A binder for this site has to solve two chemical problems at once: covering exposed hydrophobic side chains, and accommodating the acidic groups that lie around them on helices, strands and loops. The target is a nucleotidyltransferase domain-containing protein from Candidatus Nanohaloarchaeota archaeon SVXNc, and the binder is a helical miniprotein of 67 residues. All structures and outcomes here are computed predictions, and none comes from an experiment.

Target sequence: MYIASDEEIQEFADKATELLDGRVQKIILYGSYARNEHTPGSDIDLLILVDEKNGYDRERVSELAGKWFEERNLLFSPTVLEVQDFNEKLKAGYSFHENVDDEGIEI

Starting binder: MTLEEKIIRLIEEARRRGDKRTEELARSLLERVRGGRPSRTLRNLIRVLAMRLARKYGPEVAEIFRQ

Predicted starting complex, target first:
């Protein structure tokens, strides 16, 4: 089982940005990788914040994650959210959004 | 079938065909599930392996994973 390097994580993030046609505002690493508590086989949790989602975004990033799993045995777990929706829920005090805001690392 | 049962079936199908890479990937997923830390992308990764087997050995191999 593999641990991804910072370079591999950035490579995935760059591909995801390209895949989503320039709509990406930021990508945030969170979870065990962000906390430096990851072990081999840990999910690589990425939050991809976009201006506006379209109906194919989830499928596209899931397909990208599948390629990296198949080729490199890395478990990317990307989630696509709209920036406005994320900010509204963060302001409303939802725990997921607060945790990402607290521990997340913009990449 | 449960997600774990699907993964076990992927391992069995890969072993029957001598597909060591597919078996390795499926075992990585099984270890994750049994270690109490299932991946949020687990359904997607199971589908990836089912489609890999279907591409290599015929679509009938993937039929048991459709439901």
């Amino acid at each position: 089982m593999y641990i991804a390097s910072d370079e591999e994580i950035q490579e995935f993030a760059d591909k995801a940005t390209e895949l989503l046609d320039g709509r990406v505002q930021k990508i945030i690493l969170y979870g065990s990788y962000a906390r430096n508590e990851h072990t081999p086989g840990s999910d690589i949790d990425l939050l991809i914040l976009v201006d506006e989602k379209n109906g194919y975004d989830r499928e596209r990033v899931s397909e990208l994650a599948g390629k990296w799993f198949e080729e490199r045995n890395l478990l990317f777990s990307p989630t696509v959210l709209e920036v406005q929706d994320f900010n509204e829920k963060l302001k409303a005090g939802y725990s997921f959004h607060e945790n990402v805001d607290d521990e997340g690392i913009e990449i | 079938m449960t997600l774990e049962e699907k993964i076990i079936r992927l391992i069995e199908e890969a072993r029957r065909r001598g597909d060591k890479r597919t078996e390795e990937l499926a075992r990585s997923l099984l270890e994750r599930v049994r270690g109490g830390r299932p991946s949020r992308t687990l359904r997607n990764l199971i589908r990836v392996l089912a489609m890999r087997l279907a591409r290599k050995y015929g679509p009938e191999v993937a039929e048991i994973f459709r439901q």

The binder initially presents helices 2 and 3. Its L25, L29, L45 and L49 gather around target F69, while its arginines reach target D43, D45 and E70. Each design is compared with its parent, the best sequence up to that point.

## Design 1

Changing L to W at position 25, R to Y at 32 and S to A at 39 ranks far worse. The model cannot place this binder with confidence. In the parent, L25 lies against target F69, E70 and N73, while R32 and S39 both engage target D43. Losing a charge and a hydroxyl beside that carboxylate could be costly, as could the bulky tryptophan.

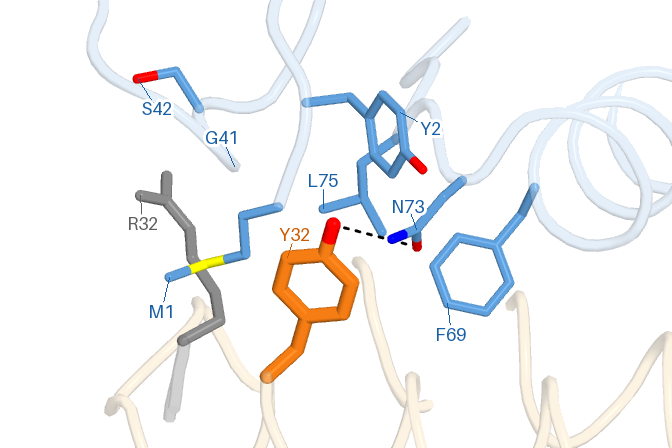
R to Y at 32 near target G41, S42 and L75, with the old side chain gray, the new one orange and target residues blue. Only one of the repeated predictions is pictured each time, with dashes for its possible hydrogen bonds; the discussion ignores those that don't recur across predictions.

## Design 2

With S to G at 28, L to F at 45 and R to K at 52, the design scores about level with the parent, which stays. F45 extends the leucine's contact with target F69 to A65, G66 and L75, so there is room for a ring. However, G28 gives up the hydrogen bond to target N73, K52 touches target E70 without a salt bridge, and binder S39 releases target D43. Gains and losses may cancel.

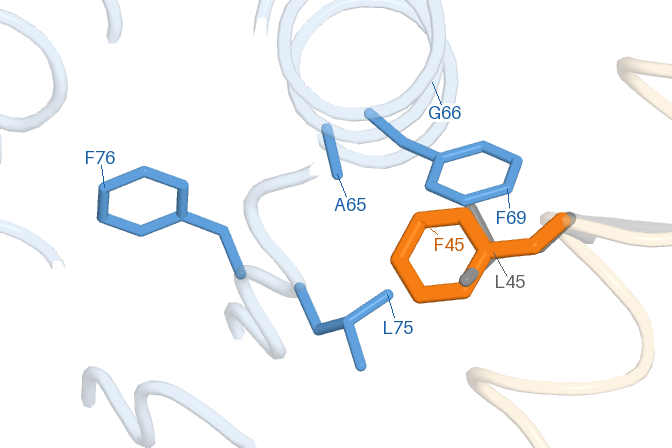
L to F at 45, with target A65, G66, F69 and L75.

## Design 3

S to T at 28 and L to D at 49 make the modelled interaction far weaker. No reliable pose emerges. Threonine retains the hydroxyl that serine offers target N73, so the likelier problem is aspartate, which puts a charge where leucine covered target F69.

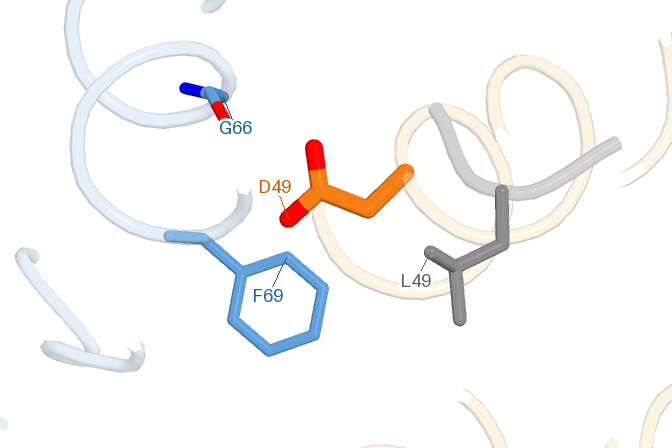
L to D at 49, overlaid on the parent's pose, with target G66 and F69.

## Design 4

This design combines L to A at 29, R to I at 40 and T to S at 41, and is far inferior by the score. Its placement is uncertain. Two changes trim side chains that rested on target F69 and S77, and isoleucine cannot reproduce the arginine's bonds to target Y30, D45 and S77. Any of these losses could matter.

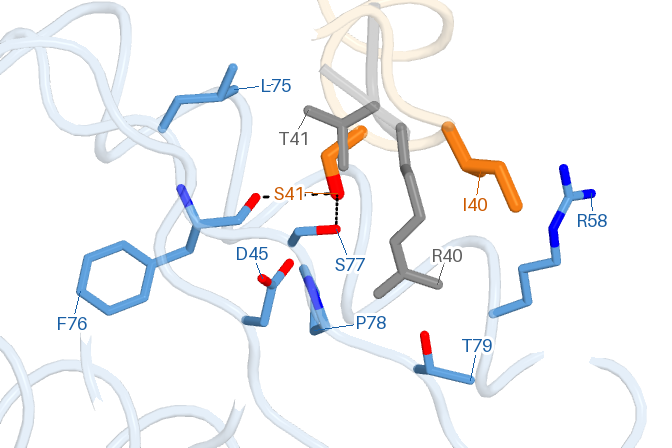
T to S at 41 and R to I at 40, near target D45, R58 and S77.

## Design 5

R to K at 21, R to E at 40 and V to A at 48 give a binder predicted to bind far worse. There is no trustworthy pose to inspect. The parent's R21 bonds to the backbone of target E70 and E71, R40 pairs with target D45, and V48 covers target G66 and E70. Reversing a charge while thinning that cover may be too much for this parent.

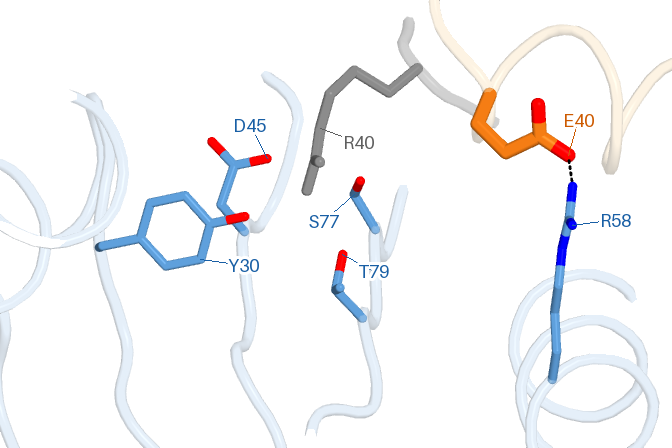
R to E at 40, with target Y30, D45, R58 and S77.

## Design 6

Here S to T at 28, R to N at 43 and L to H at 45 score far above the parent, and all three are carried forward. T28 keeps the hydrogen bond to target N73 and adds packing there and on L75. H45 reaches target A65 and L75 as well as F69. Binder position 43 makes no lasting contact before or after.

Nearby, binder T41 and N44 gain hydrogen bonds to target S77 and S62, while S39 loses target D43 and R40 loses target Y30 and D45. Fuller coverage around L75 plausibly helps, though no change is isolated. The presence of T28 here also strengthens the suspicion against D49 in design 3.

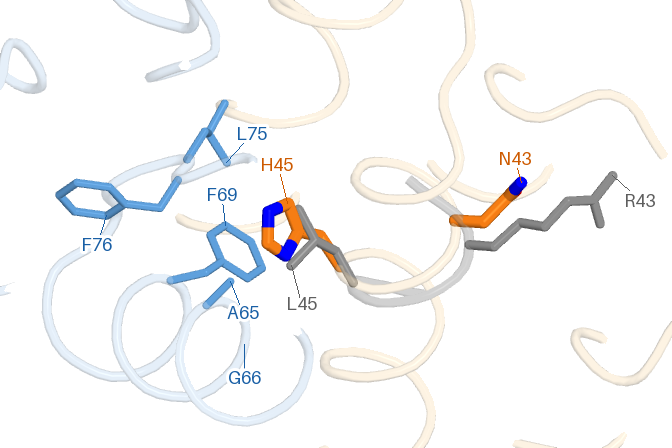
L to H at 45 and R to N at 43, with target A65, F69, L75 and F76.

## Design 7

The changes R to F at 21, E to F at 24 and L to V at 25 leave the design ranking far worse. The complex is no longer confidently modelled. Phenylalanine cannot donate the hydrogen bonds R21 made to the target backbone, and valine may fall short of target F69. The original E24 only grazed target Y2 and N73.

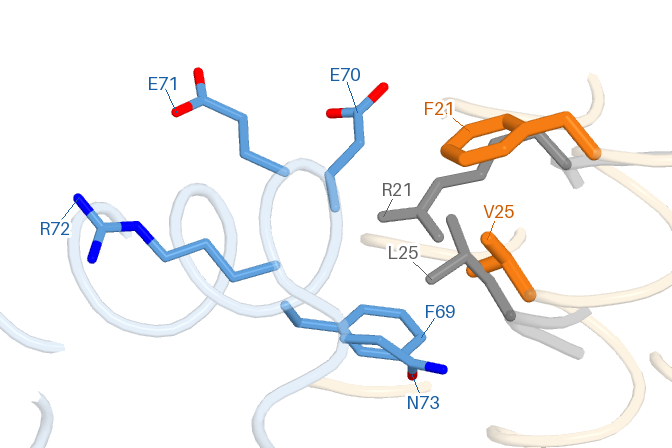
R to F at 21 and L to V at 25, overlaid on the parent's pose, with target F69, E70, E71 and N73.

## Design 8

When L goes to K at 25, R to E at 40 and T to R at 41, the modelled interaction gets much weaker. No dependable pose remains. Lysine brings charge to a position that covered target F69, and arginine replaces a small residue fitted against target S77. Glutamate is a less obvious suspect, since this parent's R40 sits close to another positive charge, target R58.

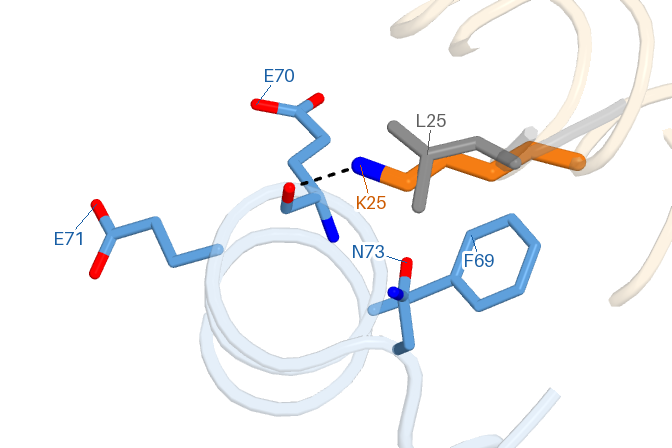
L to K at 25, with target F69, E70 and N73.

## Design 9

R to K at 21, R to E at 40 and E to R at 63 are together superior by the score, making this the new parent. E40 turns the like-charge encounter with target R58 into a salt bridge, a plausible source of the gain. K21 only brushes target E70 and E71, where arginine had hydrogen bonded. Binder position 63 stays off the interface, and binder E31 picks up target M1.

Two of these changes also appeared in design 5, so the drop there may reflect A48 or the earlier parent, in which R40 still paired with target D45.

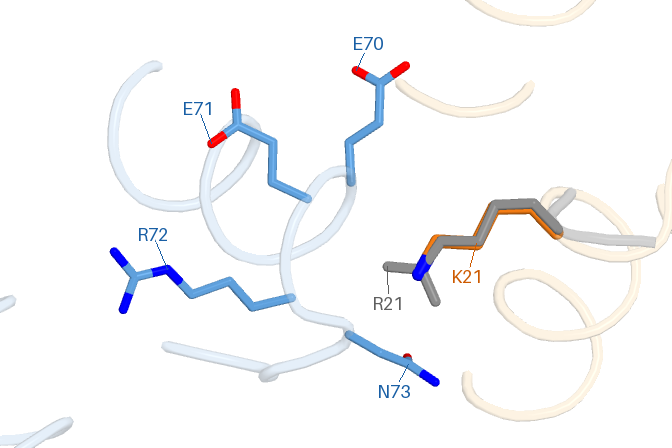
R to K at 21, with target E70, E71 and N73.

## Design 10

With L to Y at 42 and N to G at 44, the design is predicted to bind better, and both changes are kept. The leucine made no steady contact, whereas Y42 lies against target L75 and D43 and hydrogen bonds to the latter. A ring tipped with a hydroxyl suits this boundary between hydrophobic and acidic surface. G44 bonds to target S62 through its backbone, replacing the asparagine's bonds and perhaps allowing a closer approach.

Binder T28 shifts from target N73 to F69, K21 gains a bond to the backbone of target E70, and R37 settles against target D43.

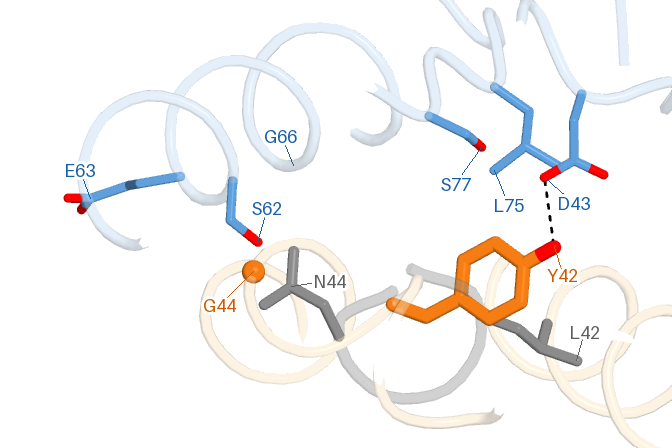
N to G at 44 and L to Y at 42, with target D43, S62, L75 and S77.

## Design 11

G to M at 44 and R to Y at 47 score below the parent. Neither new side chain finds a steady partner, so the backbone bond to target S62 and the salt bridge to target E59 disappear. Binder H45 also loses target A65 and G66, although L49 gains contact with target F69. Methionine may be holding the two helices apart.

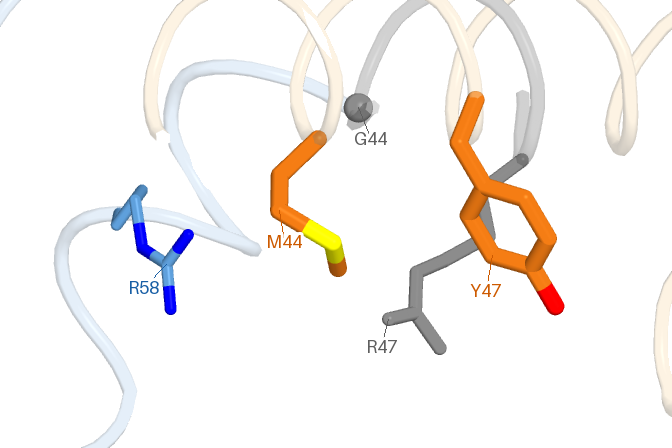
G to M at 44 and R to Y at 47 near target R58, with the parent overlaid on the new pose.

## Design 12

Changing R to N at both 32 and 37, with H to M at 45, is far inferior by the score. The model finds no convincing arrangement. In the parent, both arginines pair with target D43, and R37 also with D45. H45 by now packs on target A65, G66 and F69 and hydrogen bonds to the backbone of F76. Asparagine lacks the arginines' charge and reach, and methionine cannot donate that bond.

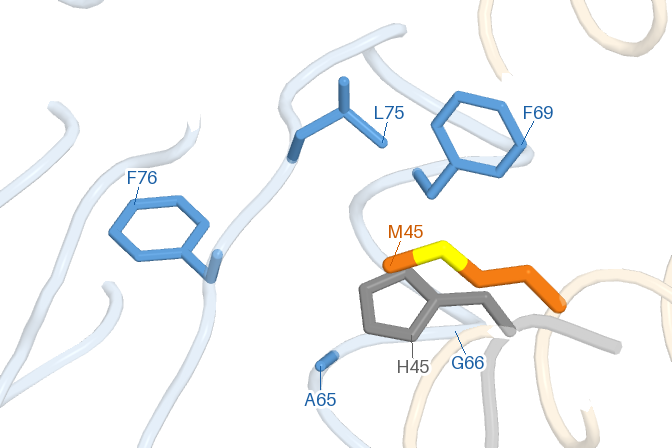
H to M at 45, with target A65, G66, F69 and F76.

## Design 13

The pair R to Y at 32 and H to N at 45 ranks far worse. Again the pose is unresolved. Keeping binder R37 is not enough here: tyrosine removes one salt bridge to target D43, and asparagine, though able to hydrogen bond, offers less surface to target F69 than a ring. Either could account for the drop.

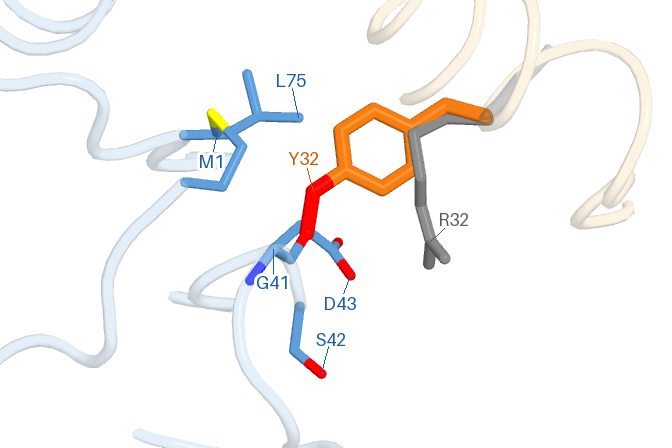
R to Y at 32, with target S42, D43 and L75.

## Design 14

R to N at 47, V to D at 48 and R to A at 55 greatly weaken the modelled interaction. N47 and A55 abandon the salt bridges to target E59 and E70. D48 still touches target G66 and E70, but loses K67 and sets its carboxylate beside that of E70. All three changes make the binder more negative opposite an acidic helix, which probably explains the result.

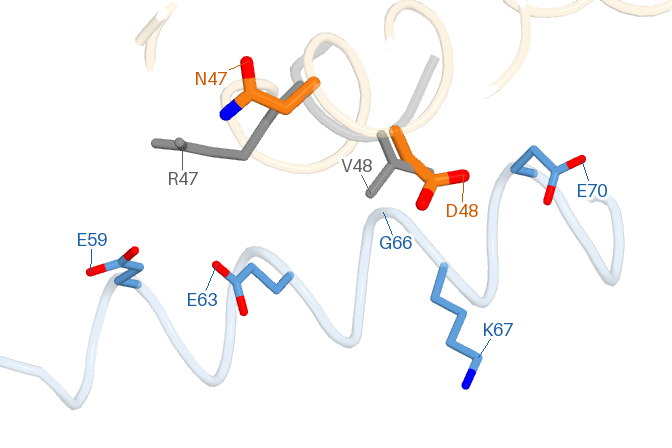
V to D at 48 and R to N at 47, with target E59, G66, K67 and E70.

## Design 15

With R to Y at 32, R to A at 37 and R to H at 47, the design scores far below the parent. It cannot be positioned reliably. The three arginines supplied salt bridges to target D43, D45 and E59. Binder H45 is untouched this time, which suggests that the central packing needs support from these charges.

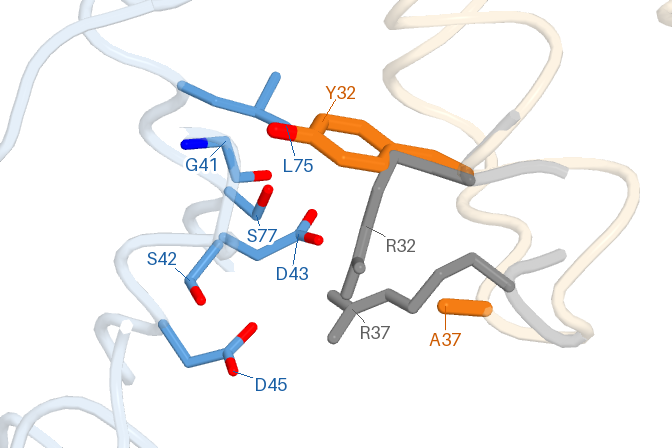
R to Y at 32 and R to A at 37, overlaid on the parent's pose, with target D43, D45 and L75.

## Design 16

L to I at 29 and V to P at 48 are predicted to bind far worse. I29 still meets target F69, and P48 keeps target G66 and E70 while losing K67. Binder E24 and L25 gain contacts with target M1, but T28 leaves target F69, R32 leaves L75 and R47 leaves E59. These shifts hardly explain so large a fall; proline may distort helix 3, since it lacks the amide hydrogen a helix needs.

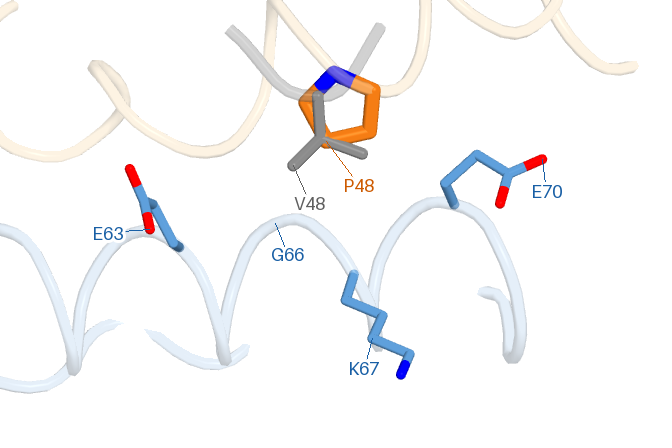
V to P at 48, with target G66, K67 and E70.

## Design 17

The combination of E to D at 40, H to K at 45 and R to K at 55 ranks worse. K45 preserves the bond to the backbone of target F76 and touches F69 and L75, but no longer covers A65 and G66. K55 fails to keep the salt bridge to target E70. Position 40 has no steady contact with either acid, so the earlier pairing with target R58 has already lapsed in this parent. Lost packing and the lost bridge are the likelier causes.

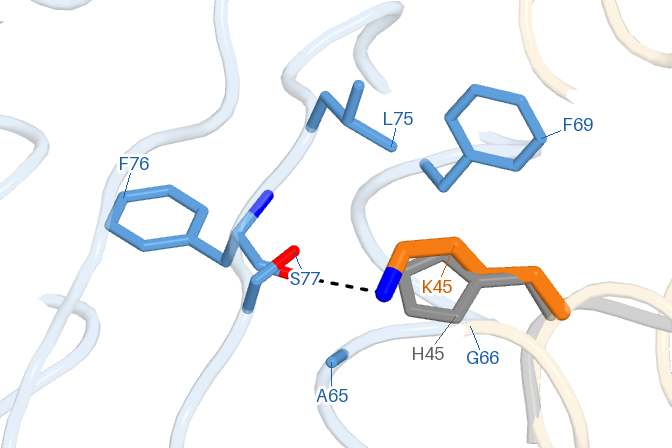
H to K at 45, with target A65, F69, L75 and F76.

## What the target asks of a binder

The best overall is design 10, which has a confidently modelled interface and is predicted to bind far better than the starting sequence.

Final binder: MTLEEKIIRLIEEARRRGDKKTEELARTLLERVRGGRPSETYNGHIRVLAMRLARKYGPEVARIFRQ

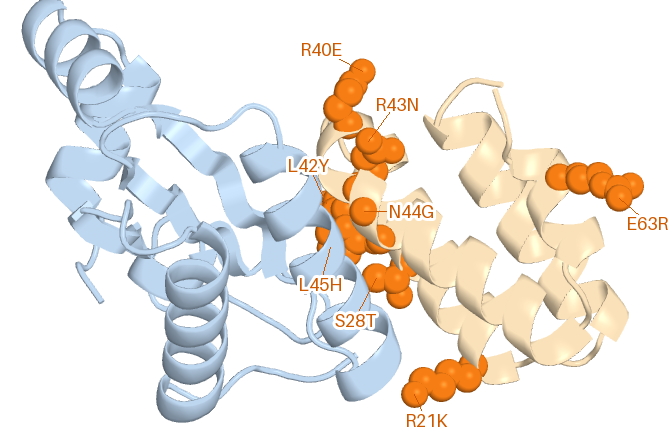
The final complex, with the target pale blue, the binder pale orange and side chains that differ from the start as orange spheres.

The predictions favor a snug centre around target F69 and L75, with leucines at binder positions 25 and 29 and threonine at 28. Histidine suits 45, where it can both pack and bond to the backbone of target F76. Valine at 48 covers target G66, glycine at 44 lets the backbone meet target S62, and tyrosine at 42 spans target L75 and D43.

Around this centre they favor long, positive side chains: R32 and R37 for target D43 and D45, R47 for target E59, R52 and R55 for target E70, and K21 for that residue's backbone. Position 40 accepts glutamate once it no longer pairs with target D45.

Because changes always came in groups, individual preferences remain inferences. With that caution, the predictions argue against removing those arginines, placing charge at 25 or 49, putting an acid or proline at 48, or adding bulk at 44.